# Tuning a minibinder against Psyc_0793

The starting design is a 75-residue minibinder that lays its first strand along a strand of the nucleoid-associated protein Psyc_0793 and rests its first helix against the target's helical face. Every structure and outcome here is computed, and none comes from a binding measurement.

Target sequence: MNIQALMQQAQTMQKKVEANVENAKKDLANKEVHAEAGSGLVKVTMTGRHVVKRLTIDPSLLEDEPDMIEDLIAAAINDAVRQADELYETTMAGATSGMGLPPGMQGMF

Starting binder: SDLYLKISADVELKSGDPLRLARAIEKALRKVLAEYGVEVPEDFSESVEANLYVRDKDGNRYHIDLSRGRIERLN

Modelled complex:
């Protein structure tokens, strides 16, 4: 195997990784996580790119528990962010996990 | 650091006023951003784009731009 063939294989793998990562970023924008706080009094739907698509606040919070509303909204959004970050990590690990060296390159060291 | 929140939400407000809702949501967002180490300026538009479309029980409709701290009645 000559050096030009090895370098061409490396460039092909790099472009494949770049495409996989770009596709994973598109997939994340279309994936959603769902979080709640206060036993469902606040519900959040967030994408894997941290876009809140829907925020639902039970009317009882607006009437009866004004001091709780900000804490419950923050708790729900924080939980959604944690879920979205986990989804990002899992998705990006999947996009890069197929980056094993070609069989002829595994013993180069 | 890398957190950017975008909110585009319709809200039915069965009681209270839209300013109280807006302040509560703003405080909640500031708590979230602070947990991620984001220094939040007064308008916090670098980290948040938030548009709430609120309808109260009387049929009044409002647009609240939380990033710029503006409220506008629509009807």
């Amino acid at each position: 195997m000559n050096i030009q063939a090895l370098m061409q294989q490396a460039q092909t793998m790099q472009k494949k990784v770049e495409a996989n990562v770009e596709n994973a970023k598109k997939d994340l924008a279309n994936k959603e996580v769902h979080a709640e706080a206060g036993s469902g009094l606040v519900k959040v739907t967030m994408t894997g790119r941290h876009v809140v698509k829907r925020l639902t606040i039970d009317p009882s919070l607006l009437e009866d528990e004004p001091d709780m509303i900000e804490d419950l909204i923050a708790a729900a959004i924080n939980d959604a962010v944690r879920q979205a970050d986990e989804l990002y990590e899992t998705t990006m690990a999947g996009a890069t996990s197929g980056m094993g060296l070609p069989p002829g390159m595994q013993g180069m060291f | 650091s890398d957190l950017y929140l975008k909110i585009s939400a319709d809200v039915e407000l069965k009681s209270g006023d839209p300013l109280r809702l807006a302040r509560a949501i703003e405080k909640a967002l500031r708590k979230v951003l602070a947990e991620y180490g984001v220094e939040v300026p007064e308008d916090f538009s670098e980290s948040v784009e938030a548009n709430l479309y609120v309808r109260d029980k009387d049929g009044n409709r409002y647009h609240i731009d939380l990033s710029r701290g503006r409220i506008e009645r629509l009807n």

The binder's Lys6 pairs backbone to backbone with the target's Val52. Along the binder's helix, Ala24, Ala28 and Val32 cover a patch running from the target's Ile69 to Asn78, while Lys31 forms a salt bridge with the target's Asp71.

Each mutant is made from, and compared with, the best design so far: the incumbent. Mutations are always in the binder.

## 1. Lys27→Arg and Glu35→Ser

On the helix, Lys27 lies against the target's Glu70, and Glu35 hydrogen-bonds to its Asn78. Should this mutant bind worse than the starting design?

No, it is predicted to bind better, and both mutations carry forward. Arg27 stays against Glu70, while Ser35 only grazes Asn78. Arginine's broad, positive tip may suit the acidic neighbor, but neither mutation can be credited alone.

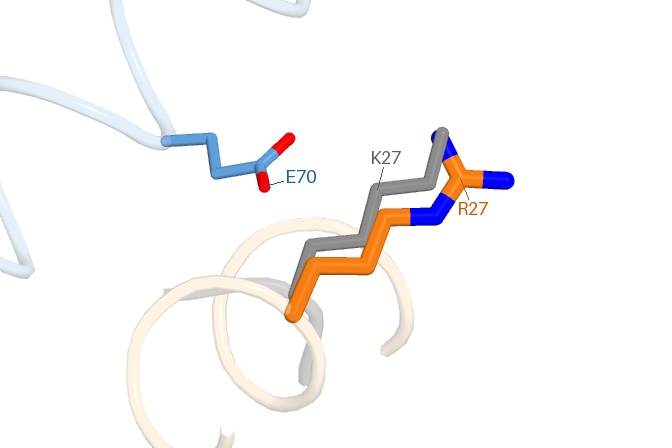
Lys27→Arg beside the target's Glu70, with the old side chain in gray, the new one in orange and target residues in blue. Dashes in these pictures mark polar contacts in a single prediction; only those that persist from model to model count as bonds in the text.

## 2. Lys6→Phe

Lys6, on the strand, touches the target's Val51 and makes backbone hydrogen bonds with His50 and Val52. Can a phenylalanine mutant out-bind the incumbent?

No, it falls short in the prediction. Phe6 still meets Val51, but the backbone bonds vanish, and the binder's Leu3 loses the target's Val81. The bulky ring may disturb the strand pairing.

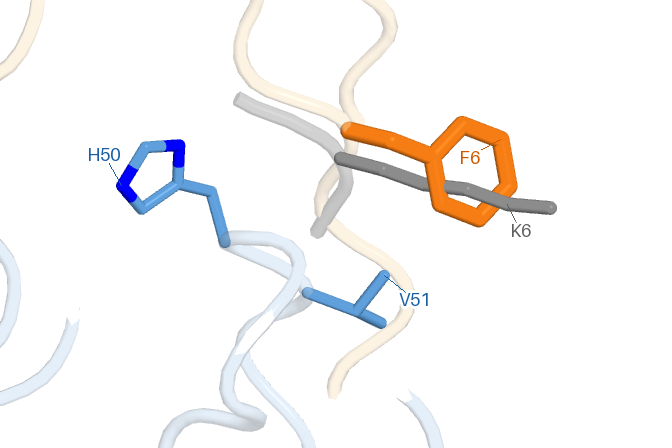
Lys6→Phe with the target's His50 and Val51.

## 3. Ile7→Val

Ile7, next along the strand, rests on the target's Val52. Does trimming it to valine loosen the binder's hold?

No, the modelled hold becomes firmer, and Val7 is kept. It still meets Val52, and the binder's Ala9 now reaches the target's Arg54. Valine suits strands as isoleucine does, and its smaller size may let the chains settle closer.

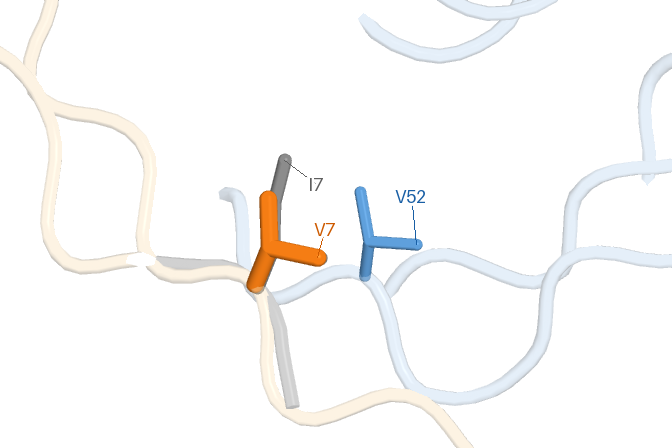
Ile7→Val with the target's Val52.

## 4. Ser8→Tyr

Ser8 makes a backbone hydrogen bond with the target's Val52. How does a tyrosine mutant compare with the incumbent?

It is expected to bind about the same, so Ser8 stays. Tyr8 bonds to the backbone of the target's Leu55 instead, and the binder's Ala9 loses its contact with Arg54. The gain and losses may cancel.

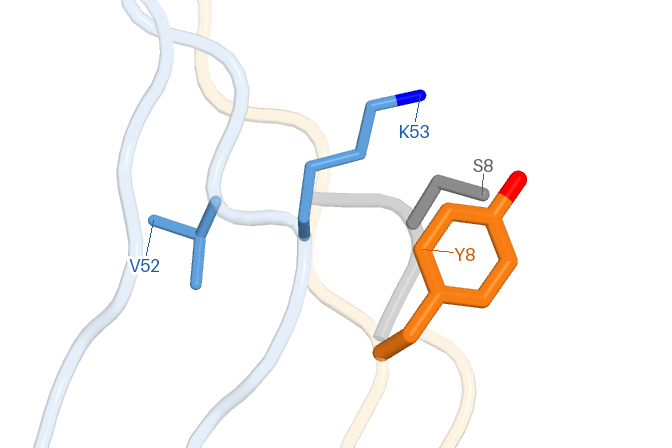
Ser8→Tyr with the target's Val52 and Lys53.

## 5. Ala9→Trp, Leu21→Tyr and Arg27→Asn

Ala9 on the strand touches the target's Arg54, while Leu21 and Arg27 on the helix touch its Ile57 and Glu70, respectively. Is this mutant worth pursuing?

No, it is predicted to bind far worse. Trp9 meets the target's Leu55, Tyr21 shifts to Leu62, and Asn27 hydrogen-bonds to Glu70. However, the binder's Lys6 loses its bond to His50, and its Ile25 leaves Leu55. The larger rings may crowd the interface, though this mutant cannot single out a cause.

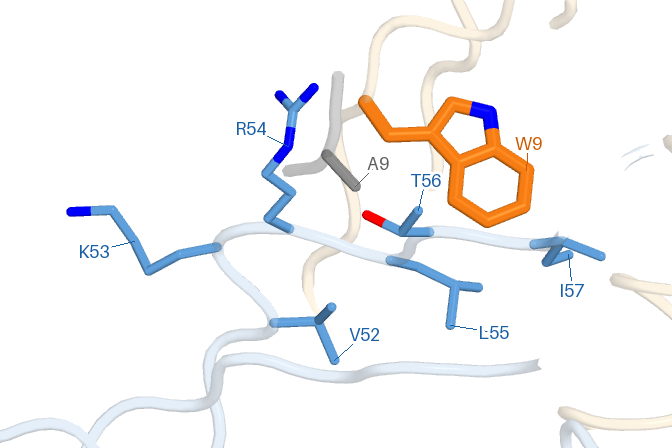
Ala9→Trp with the target's residues Val52 through Ile57.

## 6. Leu3→Ser, Ala9→Gln and Leu21→Tyr

Leu3, in the opening loop, leans on the target's His50, while Ala9 and Leu21 meet its Arg54 and Ile57. Do these mutations enhance binding?

No, computed binding is greatly diminished, and the mutant finds no reliable position on the target. It shares two features with the previous mutant, a larger residue 9 and Tyr21, so either could be the trouble. Losing the hydrophobic Leu3 might contribute too.

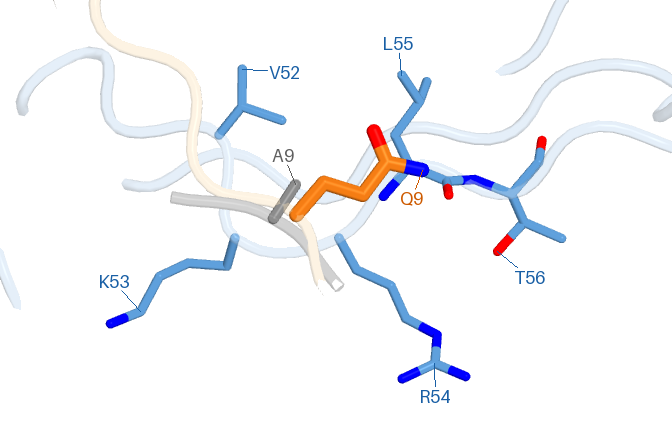
Ala9→Gln with the target's Val52 through Thr56, the mutant laid onto the earlier design's pose.

## 7. Ala9→Trp

Here the only change is at Ala9, whose methyl group touches the target's Arg54. Should a tryptophan mutant bind worse than the incumbent?

Yes, it is predicted to bind far worse, with no trustworthy bound arrangement. Tryptophan alone is enough to do the damage, which suggests there is little room here between the chains.

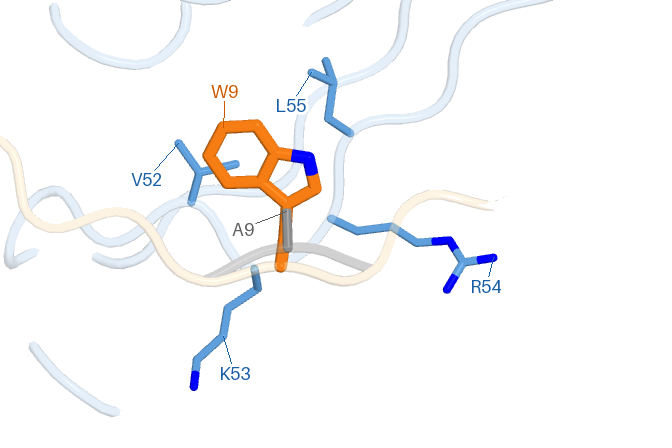
Ala9→Trp with the target's Val52 through Leu55.

## 8. Ala24→Ile, Ala34→Glu and Tyr36→Asn

All three sit on the helix. Ala24 only brushes the target's Ile69 and Glu70, Ala34 has no lasting partner, and Tyr36 rests on the target's Val81. Can this mutant out-bind the incumbent?

Yes, in the prediction it can, and all three carry forward. Ile24 sits properly against Ile69 and Glu70, Asn36 hydrogen-bonds to the target's Asn78, and Glu34 remains unengaged. The binder's Ala28 and Lys31 give up contacts with the target's Ala74 and Glu70. Fuller hydrophobic packing and the new polar bond are both plausible contributors.

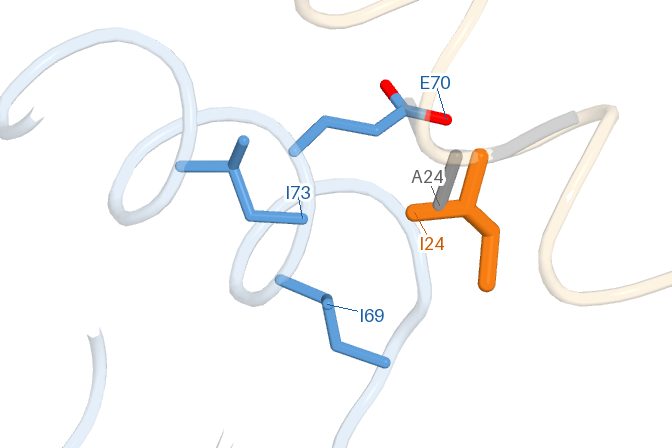
Ala24→Ile with the target's Ile69, Glu70 and Ile73.

## 9. Tyr4→Glu

Tyr4, in the opening loop, makes only glancing contact with the target's His50. Does glutamate weaken the hold?

No, the modelled hold is essentially unaffected, and Tyr4 stays. Glu4 is just as loosely engaged, so this side chain probably matters little to the interface.

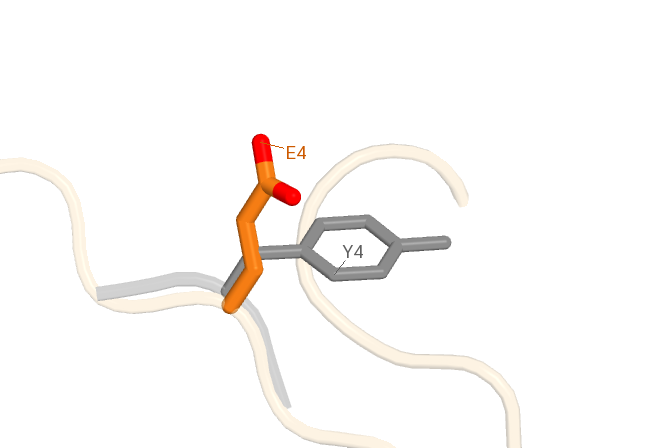
Tyr4→Glu, with no target residue near enough to be drawn.

## 10. Ser35→Tyr

In the current incumbent, Ser35 hydrogen-bonds to the target's Asn78. How does a tyrosine mutant compare?

Its predicted binding is about level, so Ser35 remains. Tyr35 lies against Asn78 without the hydrogen bond. Elsewhere, the binder's Ser8 and Glu12 gain contacts with the target's Leu55 and Pro59, while Lys6 loses its bond to His50. These look like even trades.

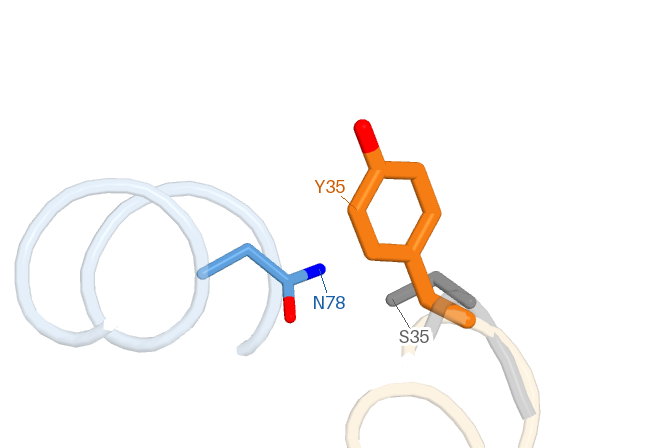
Ser35→Tyr with the target's Asn78.

## 11. Val32→Phe

Val32, on the helix, nestles among the target's Ala74, Ile77 and Asn78. Is a phenylalanine mutant worth pursuing?

No, it is expected to bind far worse. Phe32 keeps those neighbors and adds the target's Val81, but the binder's Leu3 loses Val81 and its Ile24 loses Glu70, which Lys31 picks up. The ring probably overfills the site and shifts the helix, so touching more residues need not mean fitting better.

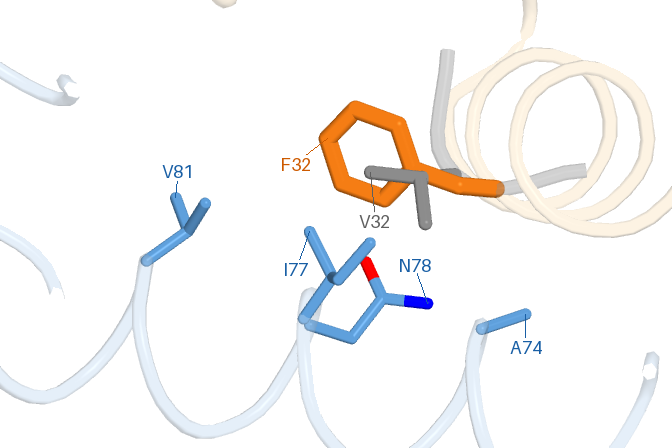
Val32→Phe with the target's Ala74, Ile77, Asn78 and Val81.

## 12. Tyr4→Thr, Ile24→Arg and Val32→Leu

Tyr4 skims the target's His50, Ile24 covers its Ile69 and Glu70, and Val32 sits among its Ala74, Ile77 and Asn78. Do these mutations enhance binding?

No, predicted binding drops sharply, and no dependable pose emerges. A charge at 24 and extra bulk at 32 are both suspects, since each alters a hydrophobic contact, but their effects cannot be separated here.

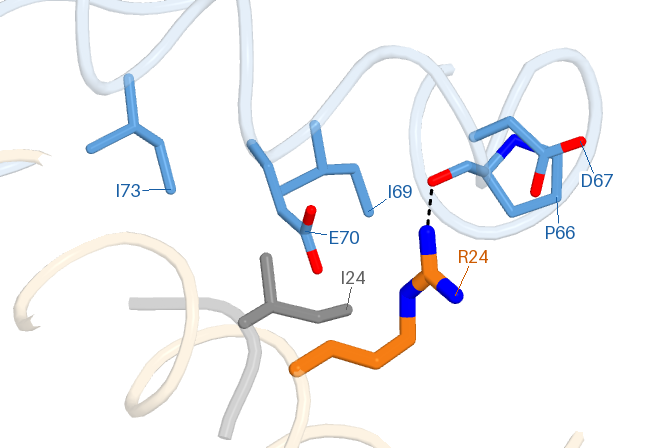
Ile24→Arg with the target's Pro66, Asp67, Ile69, Glu70 and Ile73.

## 13. Lys6→Asp

Lys6 touches the target's Val51 and pairs with the backbone of His50 and Val52. Should reversing its charge make binding worse?

No, computed binding is about the same, and Lys6 stays. Asp6 preserves all these contacts. Together with the phenylalanine result, this suggests that backbone pairing matters more here than charge.

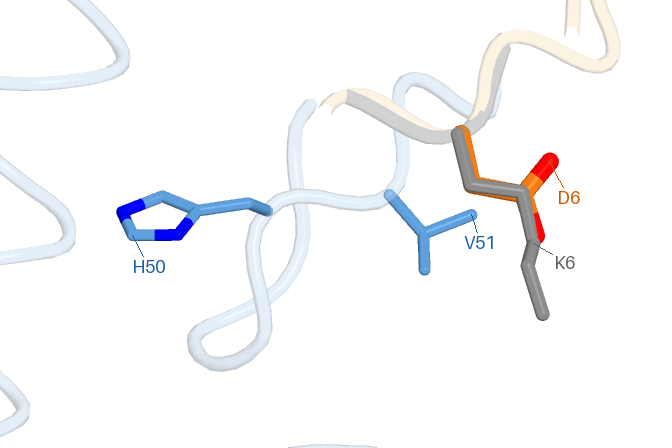
Lys6→Asp with the target's His50 and Val51.

## 14. Ala9→Gly

Ala9 now lightly touches the target's Val52, Lys53 and Leu55. Can a glycine mutant out-bind the incumbent?

No, it is predicted to fall short. Gly9 makes no lasting contact, and the binder's Lys6 loses its bond to the target's His50. Glycine removes the methyl group and makes a strand more flexible, so alanine may strike a balance between too little side chain and too much.

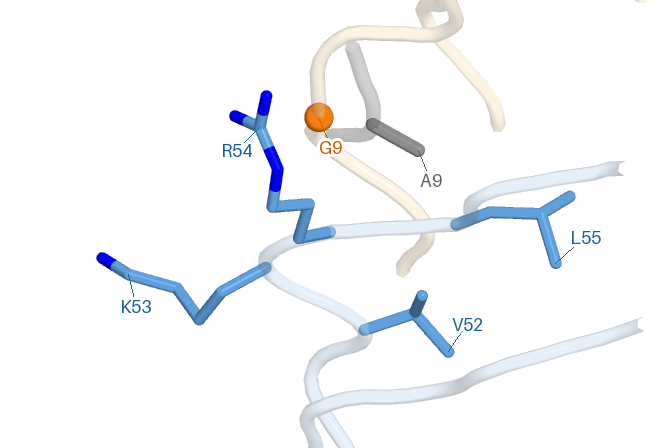
Ala9→Gly with the target's Val52 through Leu55.

## 15. Ile24→Lys

Ile24 sits against the target's Ile69 and Glu70. Does lysine reduce the binder's hold?

Yes, the modelled hold is weaker. Lys24 keeps both neighbors and hydrogen-bonds to the backbone of the target's Pro66, and the binder's Leu13, Ala28 and Lys31 gain contacts too. However, its Arg20 loses a hydrogen bond to the backbone of the target's Leu62. That loss, or a poorer match between a flexible, charged chain and Ile69, may outweigh the gains.

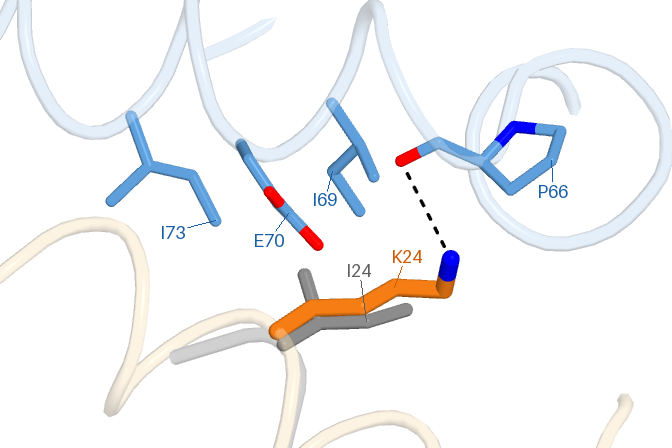
Ile24→Lys with the target's Pro66, Ile69, Glu70 and Ile73.

## 16. Tyr4→Arg, Ser8→Asn and Ile24→Arg

Tyr4 grazes the target's His50, Ser8 pairs with the backbone of its Val52, and Ile24 meets its Ile69 and Glu70. Is this mutant worth pursuing?

No, it is predicted to bind worse. Arg4 and Asn8 behave like their predecessors. Arg24 adds a salt bridge to Glu70 and a hydrogen bond to the target's Pro66 backbone, but the binder's Lys6 loses its bond to His50. The result fits a preference for a hydrophobic residue 24, without isolating it.

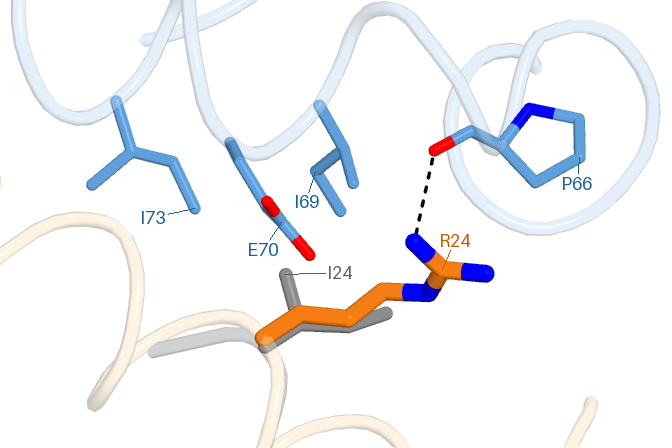
Ile24→Arg with the target's Pro66, Ile69, Glu70 and Ile73.

## 17. Ser8→Tyr

Ser8 still bonds to the backbone of the target's Val52, but the incumbent has acquired Ile24, Glu34 and Asn36 since mutant 4. How does tyrosine compare now?

It is expected to bind more tightly, and Tyr8 is kept. This time it retains the Val52 bond, adds a backbone bond to the target's Leu55, and packs against Val51. The altered helix may seat the binder so that tyrosine can extend the pairing without a trade. A mutation's value can depend on the rest of the sequence.

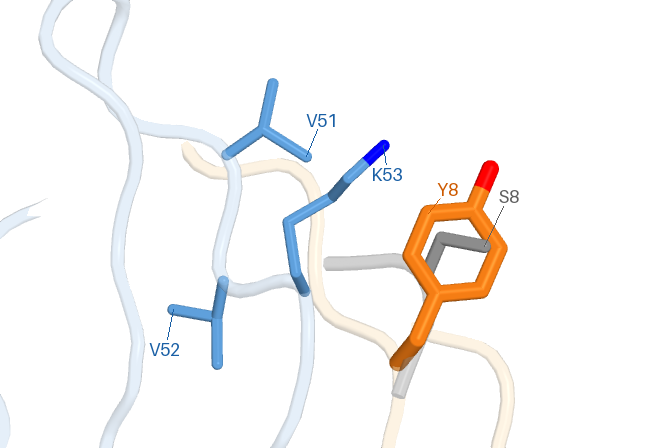
Ser8→Tyr with the target's Val51, Val52 and Lys53.

## 18. Leu13→Val

Leu13, on the strand, only just reaches the target's Leu62. Does valine enhance binding?

No, predicted binding is diminished, and Leu13 stays. Val13 actually makes fuller contact with Leu62, so the contacts do not explain the loss.

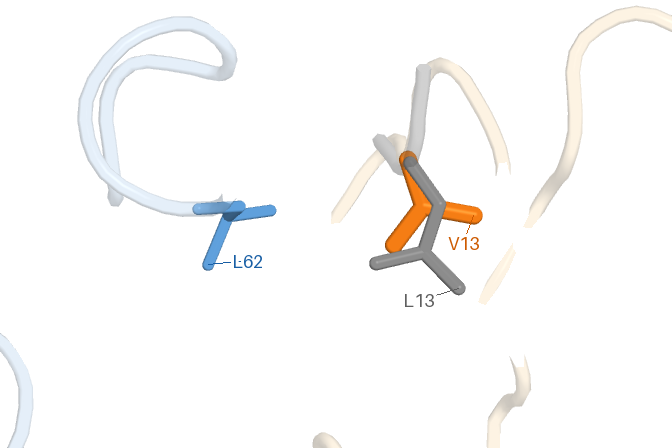
Leu13→Val with the target's Leu62.

## What this target wants

The best design is mutant 17, which carries Ile7→Val, Ser8→Tyr, Ala24→Ile, Lys27→Arg, Ala34→Glu, Glu35→Ser and Tyr36→Asn. It is predicted to bind far better than the start, with a confidently modelled interface.

Final binder: SDLYLKVYADVELKSGDPLRLARIIERALRKVLESNGVEVPEDFSESVEANLYVRDKDGNRYHIDLSRGRIERLN

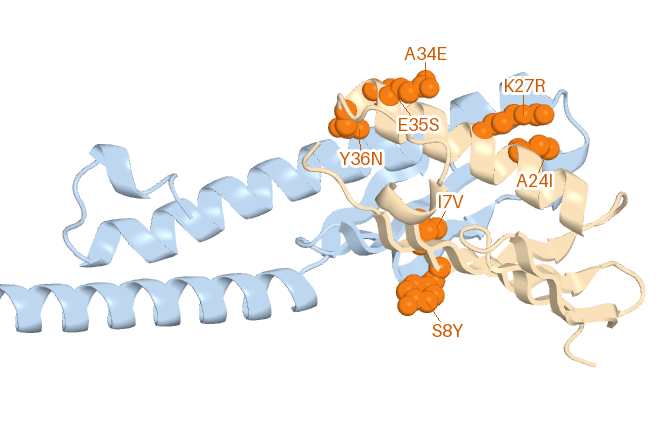
The final complex, with the target in pale blue, the binder in pale orange and side chains that differ from the start as orange spheres.

The predictions favor a binder strand that pairs with the target's backbone at Val52 and Leu55, here through Lys6, Tyr8 and Asp10. They prefer valine at 7, alanine at 9 and leucine at 13, with tyrosine helping at 8 in the final setting. Position 6 accepts either charge, and positions 4 and 35 appear tolerant.

On the helix, they favor closely fitted hydrophobic side chains: Ile24 against the target's Ile69, and Val32 against its Ala74 and Ile77, with Ala28 between them on Ile73. Polar residues border this patch in the best design. The binder's Arg27 and Lys31 form salt bridges with the target's acidic Glu70 and Asp71 pair, its Arg20 bonds to the Leu62 backbone, and its Asn36 bonds to Asn78, though none was tested alone.

The predictions disfavor phenylalanine at 6 or 32, tryptophan or glycine at 9, and a long positive side chain at 24. Extra contacts do not seem to pay when they come at the expense of the strand pairing or the fit of the helix.